Biochemist: The target is zebrafish D-galactoside-specific lectin isoform X1: MLLNFGLLISYVPDDYNLMFAKTVVICEGHLGVVKCGPMSGIVIFDANYGRTDNTTCLRRPHRRHLNTNCTSPNTLDIVTKSCAGRHCILAASNDVFSDPCIGTRKYLKVVFGCAGYDR

The starting nanobody, numbered sequentially like the target, is: QVQLVESGGGLVQAGGSLRLACIASGRTSSIDIMAWFRQAPGKEREFVAAIDWSGGKTYYGESVKGRFTISRDNAKNTVYLQMNRLKPEDTAVYFCAAFSATGDTVSQDGLLEFWGQGTQVTVSS

Backbone model:
């Protein structure tokens, strides 16, 4: 019996990786690295370059006039392409992701997991 | 402890070329990534290029893609930035950086960073 019913397959790939999902935050102007172990590939669940809170990557957490509604819809695609494989370098840079909110200090937030290569 | 020394900066006319070098010394066996950043007067430091030390995979900012090439010489613990078709907007202090990552995942907080002092590149029209 082939266990390839779409329902069984579709509920497993994303949900089981969320049990082991990791979040990395890389402040504007910095690099981060995502690595997975041998025989594992990177799966990107979510990514944004911008700002959605008023504390992350700030030296002074009480800064005024922060744009906290700063998202870049291309971020997920860019990160997914950069991280095809077992490791990647991510630069939190306007030159990589475009500037979604001029004048706001930004960060790259990535949610990912490591999934075994199985065929 | 890693120490980084940049060289090869200078004054060049638009359309010209320069080759930057960055020599790493100290505990260089722990380096996972070497990169170039640049900072123009009055601007934030920005990413230029990076190279994965073990696999040789390279990464570039969009403004330099096709014009700049990062490369390495592991025997000399040296990374190079070949800069072609230079433009006045490439004028900046260029910093070499090295990064040492541990474990499967390293954010910037868990990434050991080592920085050079910078070398000036000036592109005149």
């Amino acid at each position: 019996m082939l266990l390839n019913f779409g329902l069984l397959i579709s509920y497993v790939p994303d949900d089981y990786n969320l049990m082991f999902a990791k979040t990395v935050v890389i402040c504007e102007g910095h690099l981060g690295v995502v690595k997975c172990g041998p025989m594992s590939g990177i799966v990107i669940f979510d990514a944004n370059y911008g700002r959605t809170d008023n504390t992350t990557c700030l030296r002074r957490p009480h800064r005024r006039h922060l744009n906290t509604n700063c998202t870049s819809p291309n971020t997920l695609d860019i990160v997914t392409k950069s991280c095809a494989g077992r490791h990647c370098i991510l630069a939190a840079s306007n030159d990589v992701f475009s500037d979604p909110c001029i004048g706001t200090r930004k960060y790259l937030k990535v949610v990912f997991g490591c999934a075994g290569y199985d065929r | 402890q890693v120490q980084l020394v940049e060289s090869g900066g200078g004054l060049v006319q638009a359309g010209g070329s320069l080759r930057l070098a960055c020599i790493a010394s100290g505990r260089t066996s722990s380096i996972d990534i070497m990169a170039w950043f640049r900072q123009a007067p009055g601007k934030e430091r920005e990413f230029v290029a990076a190279i994965d030390w073990s696999g040789g995979k390279t990464y570039y900012g969009e403004s330099v893609k096709g014009r700049f090439t990062i490369s390495r010489d592991n025997a000399k613990n040296t990374v190079y930035l070949q800069m072609n078709r230079l433009k006045p907007e490439d004028t900046a202090v260029y910093f070499c950086a090295a990064f040492s990552a541990t474990g499967d995942t390293v954010s910037q907080d868990g990434l050991l960073e080592f920085w050079g002092q910078g070398t000036q590149v000036t592109v005149s029209s």

Structural biologist: Every structure and binding change here is computed, with no measurement to confirm it.

Biochemist: Round one combines Y59H in CDR2 with D104S and S107F in CDR3. Y59 packs against target C88 and I89 and hydrogen-bonds to I89's backbone, D104 pairs backbones with target K35, and S107 touches target V24. Does the variant retain, exceed or fall short of the starting binding?

Structural biologist: It is predicted to fall short, with no reliable pose. Histidine may cover I89 less well, or phenylalanine may crowd V24, but the effects can't be separated.

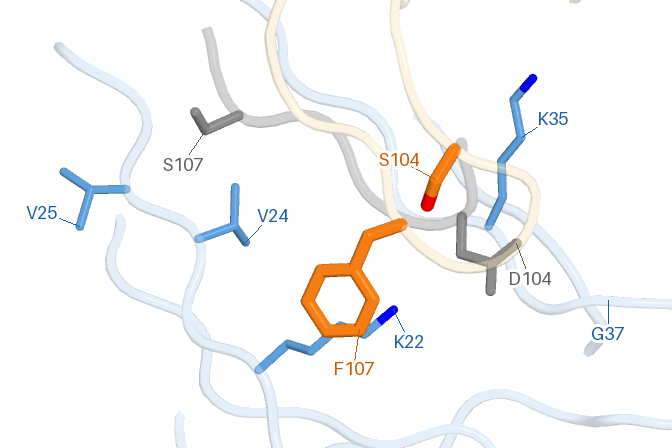
S107F and D104S overlaid on the earlier pose near target K22, V24 and K35, with old side chains gray, new ones orange and target residues blue. Throughout, dashed lines are the polar contacts of just the one model drawn; the text follows the consensus of the predictions, so the two can differ.

Biochemist: Next is Q108N in CDR3. The glutamine contacts target I26, C27 and H30, hydrogen-bonding to C27's backbone. Will the target be bound less tightly?

Structural biologist: Yes, less tightly in the prediction, and the docking is uncertain. In this design, the shorter amide may not reach C27.

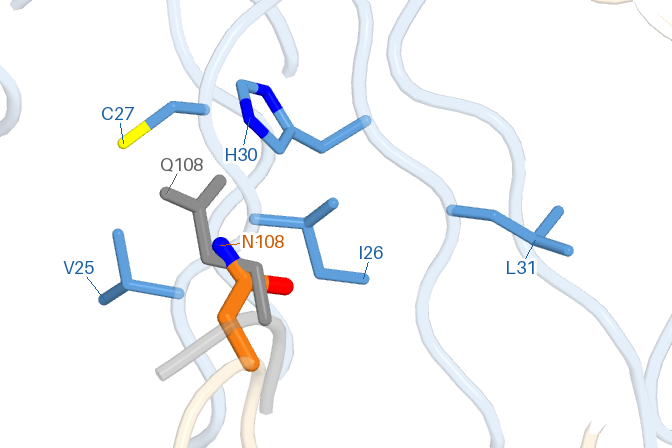
Q108N beside target I26, C27 and H30.

Biochemist: CDR3's V106 pairs backbones with target V33. What does V106G do to affinity?

Structural biologist: It lowers predicted affinity and leaves no trustworthy pose. Glycine can still make backbone hydrogen bonds, but its flexibility may loosen the loop.

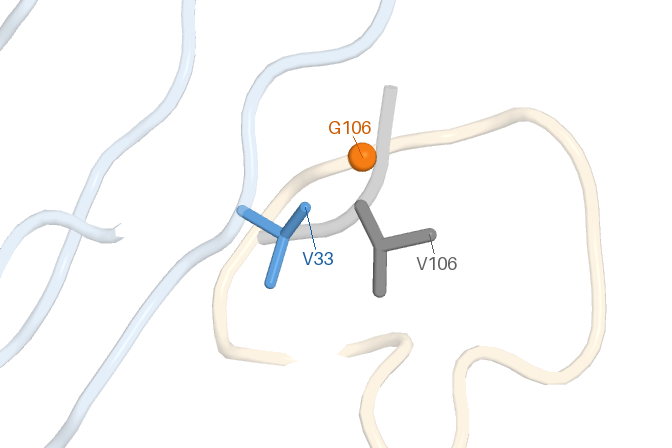
V106G overlaid on the earlier pose by target V33.

Biochemist: Now I33Q, F99A and D104S. CDR1's I33 rests on target V33 and I89, CDR3's F99 on target L31, and D104 has its backbone link to target K35. Improvement or liability?

Structural biologist: A large predicted liability, without a dependable pose. Making one hydrophobic contact polar and truncating another plausibly costs packing, though no substitution is isolated.

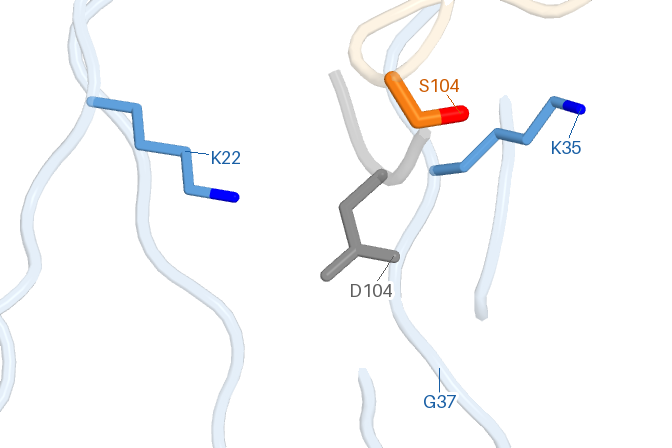
D104S overlaid on the earlier pose near target K22, K35 and G37.

Biochemist: Take I33V, F99W and S107A, where the old residues meet target V33 and I89, L31, and V24, respectively. How does binding compare?

Structural biologist: It is expected to fall short, and the placement is unresolved. All three replacements are hydrophobic, so shape may matter too. The starting design remains the current lead.

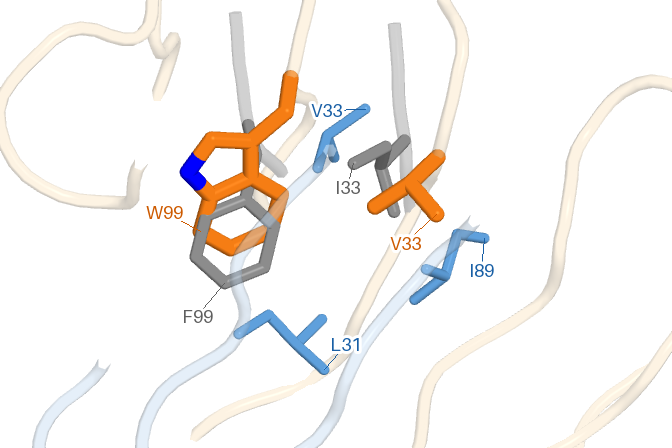
I33V and F99W with target L31, V33 and I89.

Biochemist: Then D52L, G103Q and T105M. CDR2's D52 touches and hydrogen-bonds to target H87. In CDR3, G103 grazes target K35, and T105 sits against target K22 and F112. Is binding looser?

Structural biologist: Yes, much looser by prediction, with no convincing pose. Leucine's side chain can't hydrogen-bond to H87, and the added loop bulk could also contribute.

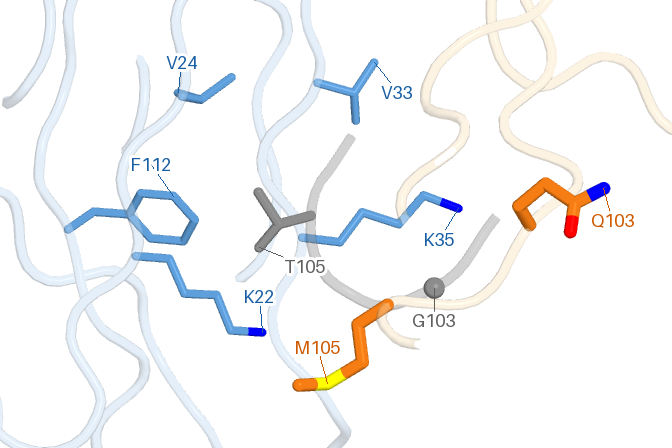
T105M and G103Q overlaid on the earlier pose near target K22, K35 and F112.

Biochemist: What do D52E, F99Y and T105V do to affinity? The old residues contact target H87, L31, and K22 and F112, respectively.

Structural biologist: They raise predicted affinity, giving a new current lead. E52 keeps the H87 hydrogen bond and packs on target I89, Y99 stays on L31, and V105 just brushes target K35. Framework F37 gains target G29 and H30, and framework E44 gains target E28. Binder D32 loses its salt bridge to K35, while binder I33 and F47 lose target V33 and V96, respectively. The nanobody seems to settle differently, but this round can't credit one substitution.

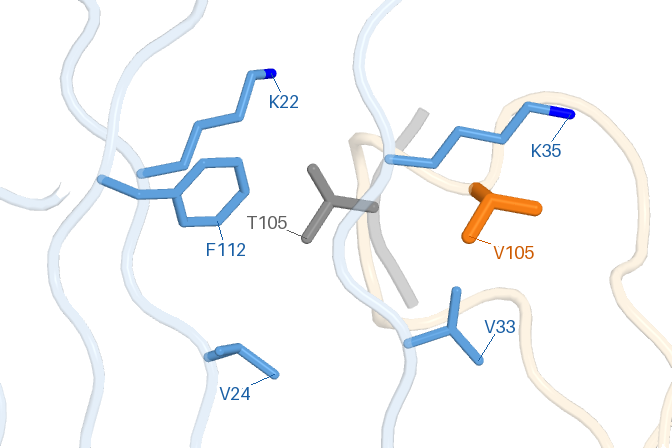
T105V near target K22, K35 and F112.

Biochemist: From that lead, consider E52D, Y99D and S100T. E52 engages target H87 and I89, Y99 covers target L31, and CDR3's S100 has no consistent contact. Do they help or hurt?

Structural biologist: They hurt predicted binding badly, and no pose is credible. A carboxylate against leucine is a likely problem, though the shorter reach at 52 or the added methyl at 100 may matter.

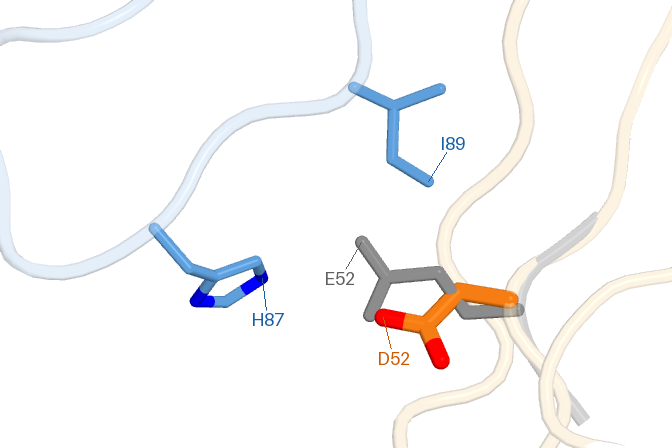
E52D overlaid on the earlier pose by target H87 and I89.

Biochemist: Q108N returns, with Q108 now only skimming target V24. Does it match, exceed or fall short of the current lead?

Structural biologist: It roughly matches it in the prediction. N108 packs on V24 and hydrogen-bonds to target V25's backbone, apparently for little net gain. It isn't kept.

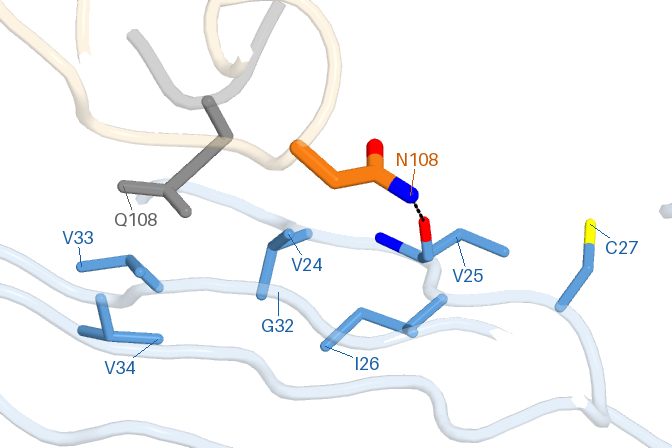
Q108N near target V24, V25 and I26.

Biochemist: CDR3's A101 has no stable target contact. Will binding be weaker after A101I?

Structural biologist: No, it is predicted to be tighter, and this becomes the current lead. I101 reaches target V33, and framework R45 gains contact with target G29. The larger side chain probably buries hydrophobic surface that alanine couldn't reach.

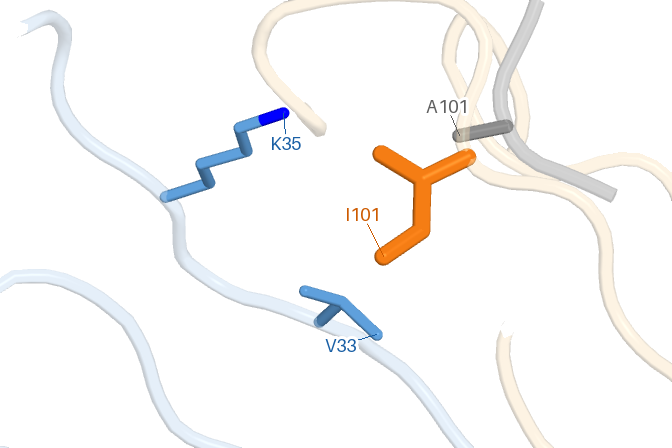
A101I with target V33 and K35.

Biochemist: Binder V106 now leans on target K22. What does V106T do to affinity?

Structural biologist: It leaves computed affinity about unchanged, and isn't kept. T106 only grazes target K22, T23, V24, V33 and F112. Binder E52 stops packing on target H87, and I101 on V33. Threonine's valine-like branching may preserve the loop's shape well enough.

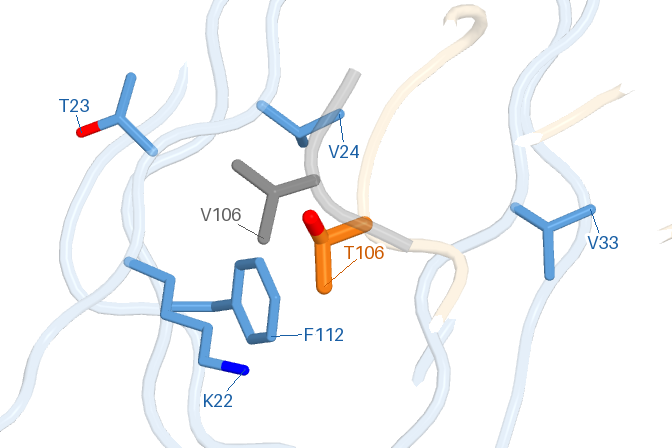
V106T among target K22, T23, V24, V33 and F112.

Biochemist: Binder D104 now lies at the fringe of target K35 and C36. Is D104L a gain or a liability?

Structural biologist: Neither; it's predicted to be neutral, so the aspartate stays. Leucine scarcely meets K35, suggesting that neither charge nor hydrophobicity counts for much here.

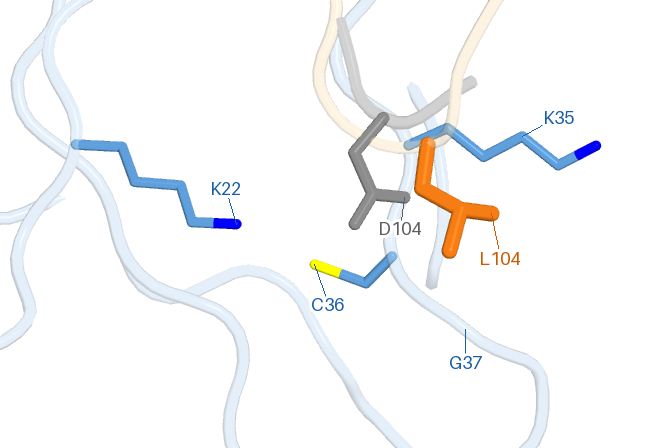
D104L near target K35 and C36.

Biochemist: Now Q108N on the lead carrying I101, where Q108 has no persistent target contact. How does it compare?

Structural biologist: It exceeds the current lead's predicted binding and replaces it. N108 has no persistent contact either, and framework F47 loses target L31, so the contacts don't explain the gain. The effect of this substitution seems to depend on the surrounding sequence.

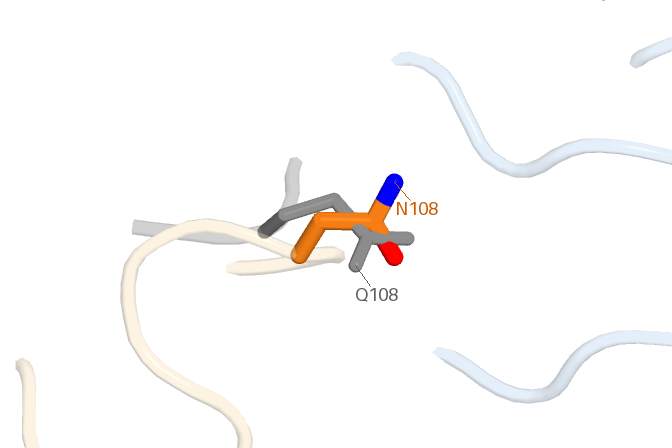
Q108N, with no target residue near enough to draw.

Biochemist: Binder Y99 packs against target L31. Will the target be held less tightly after Y99F?

Structural biologist: Yes, far less tightly in the model, although F99 still touches L31. Only the hydroxyl is removed, so it appears important, but the contacts don't show why.

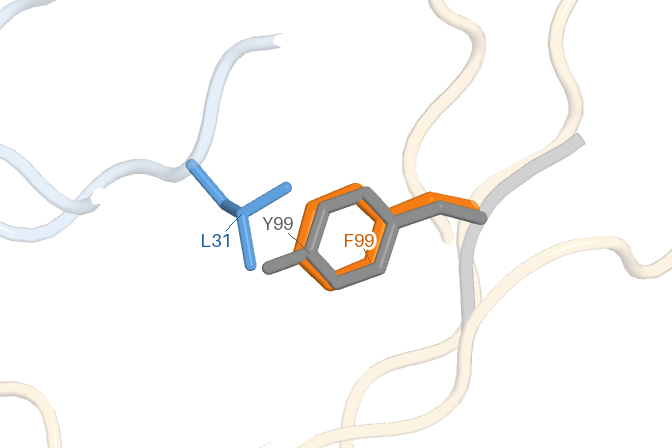
Y99F beside target L31.

Biochemist: And what does Y99M, replacing that same ring on L31, do to affinity?

Structural biologist: It lowers predicted affinity sharply. M99 still meets L31 and binder F47 regains it, but framework E62 loses its backbone pairing with target D95. Hydrophobic contact alone seems insufficient at 99.

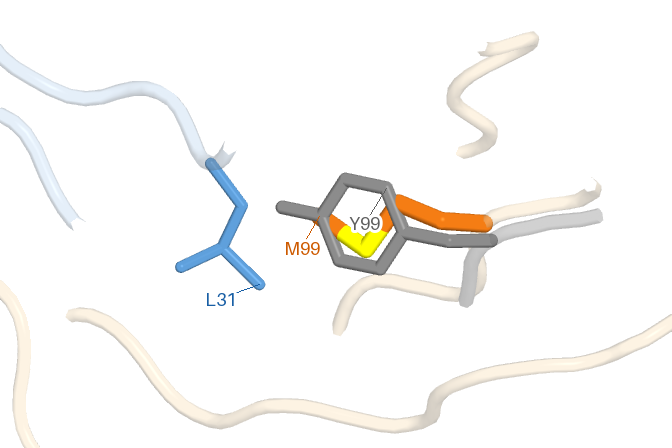
Y99M beside target L31.

Biochemist: Y99R also replaces the tyrosine on L31. Does it improve binding, or is it a liability?

Structural biologist: It's a major predicted liability, with no reliable pose. Arginine offers hydrogen bonds, but its charge and flexibility probably suit this leucine poorly.

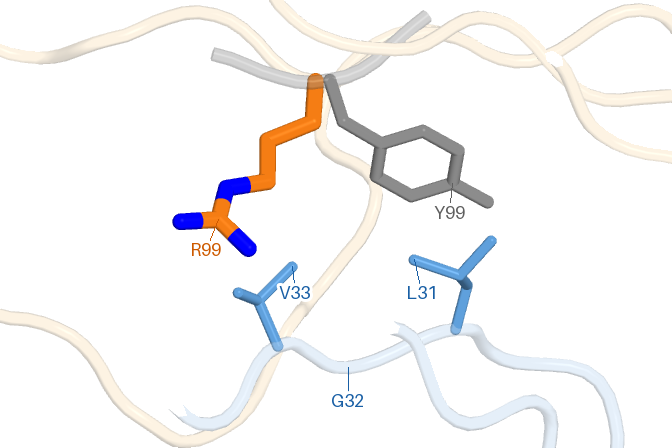
Y99R overlaid on the earlier pose near target L31, G32 and V33.

Biochemist: Which design is best overall?

Structural biologist: The one carrying D52E, F99Y, A101I, T105V and Q108N. It has a confidently modelled interface and is predicted to bind far better than the start.

Its sequence is: QVQLVESGGGLVQAGGSLRLACIASGRTSSIDIMAWFRQAPGKEREFVAAIEWSGGKTYYGESVKGRFTISRDNAKNTVYLQMNRLKPEDTAVYFCAAYSITGDVVSNDGLLEFWGQGTQVTVSS

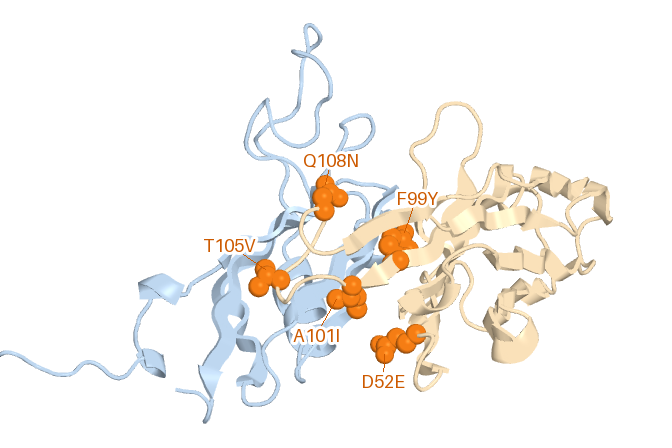
The whole final complex, with the target pale blue, the binder pale orange and side chains differing from the start as orange spheres.

Biochemist: So what does this target want from a binder?

Structural biologist: The predictions favor hydrophobic cover for its exposed strands. Target L31 takes binder Y99, F37 and L111, target V33 takes I101, V106 and L111, and target I89 takes binder I33, E52 and Y59. Binder V105 rests on target K22 and F112, and S107 on target V24. The clearest single preferences are tyrosine at 99 and isoleucine over alanine at 101.

Polar contacts surround that core. Binder E52 hydrogen-bonds to target H87, R45 and E113 to target H30, and E62 and S63 to target D95, while E44 forms a salt bridge with target R105. Binder 104 tolerates aspartate or leucine, and 106 valine or threonine. Asparagine at 108 is favored only in the background carrying I101.

The predictions argue against phenylalanine, methionine or arginine at 99 in the final design, and against glycine at 106 in the starting one. Combinations that strip hydrophobic packing or remove H87's hydrogen-bond partner also fare poorly.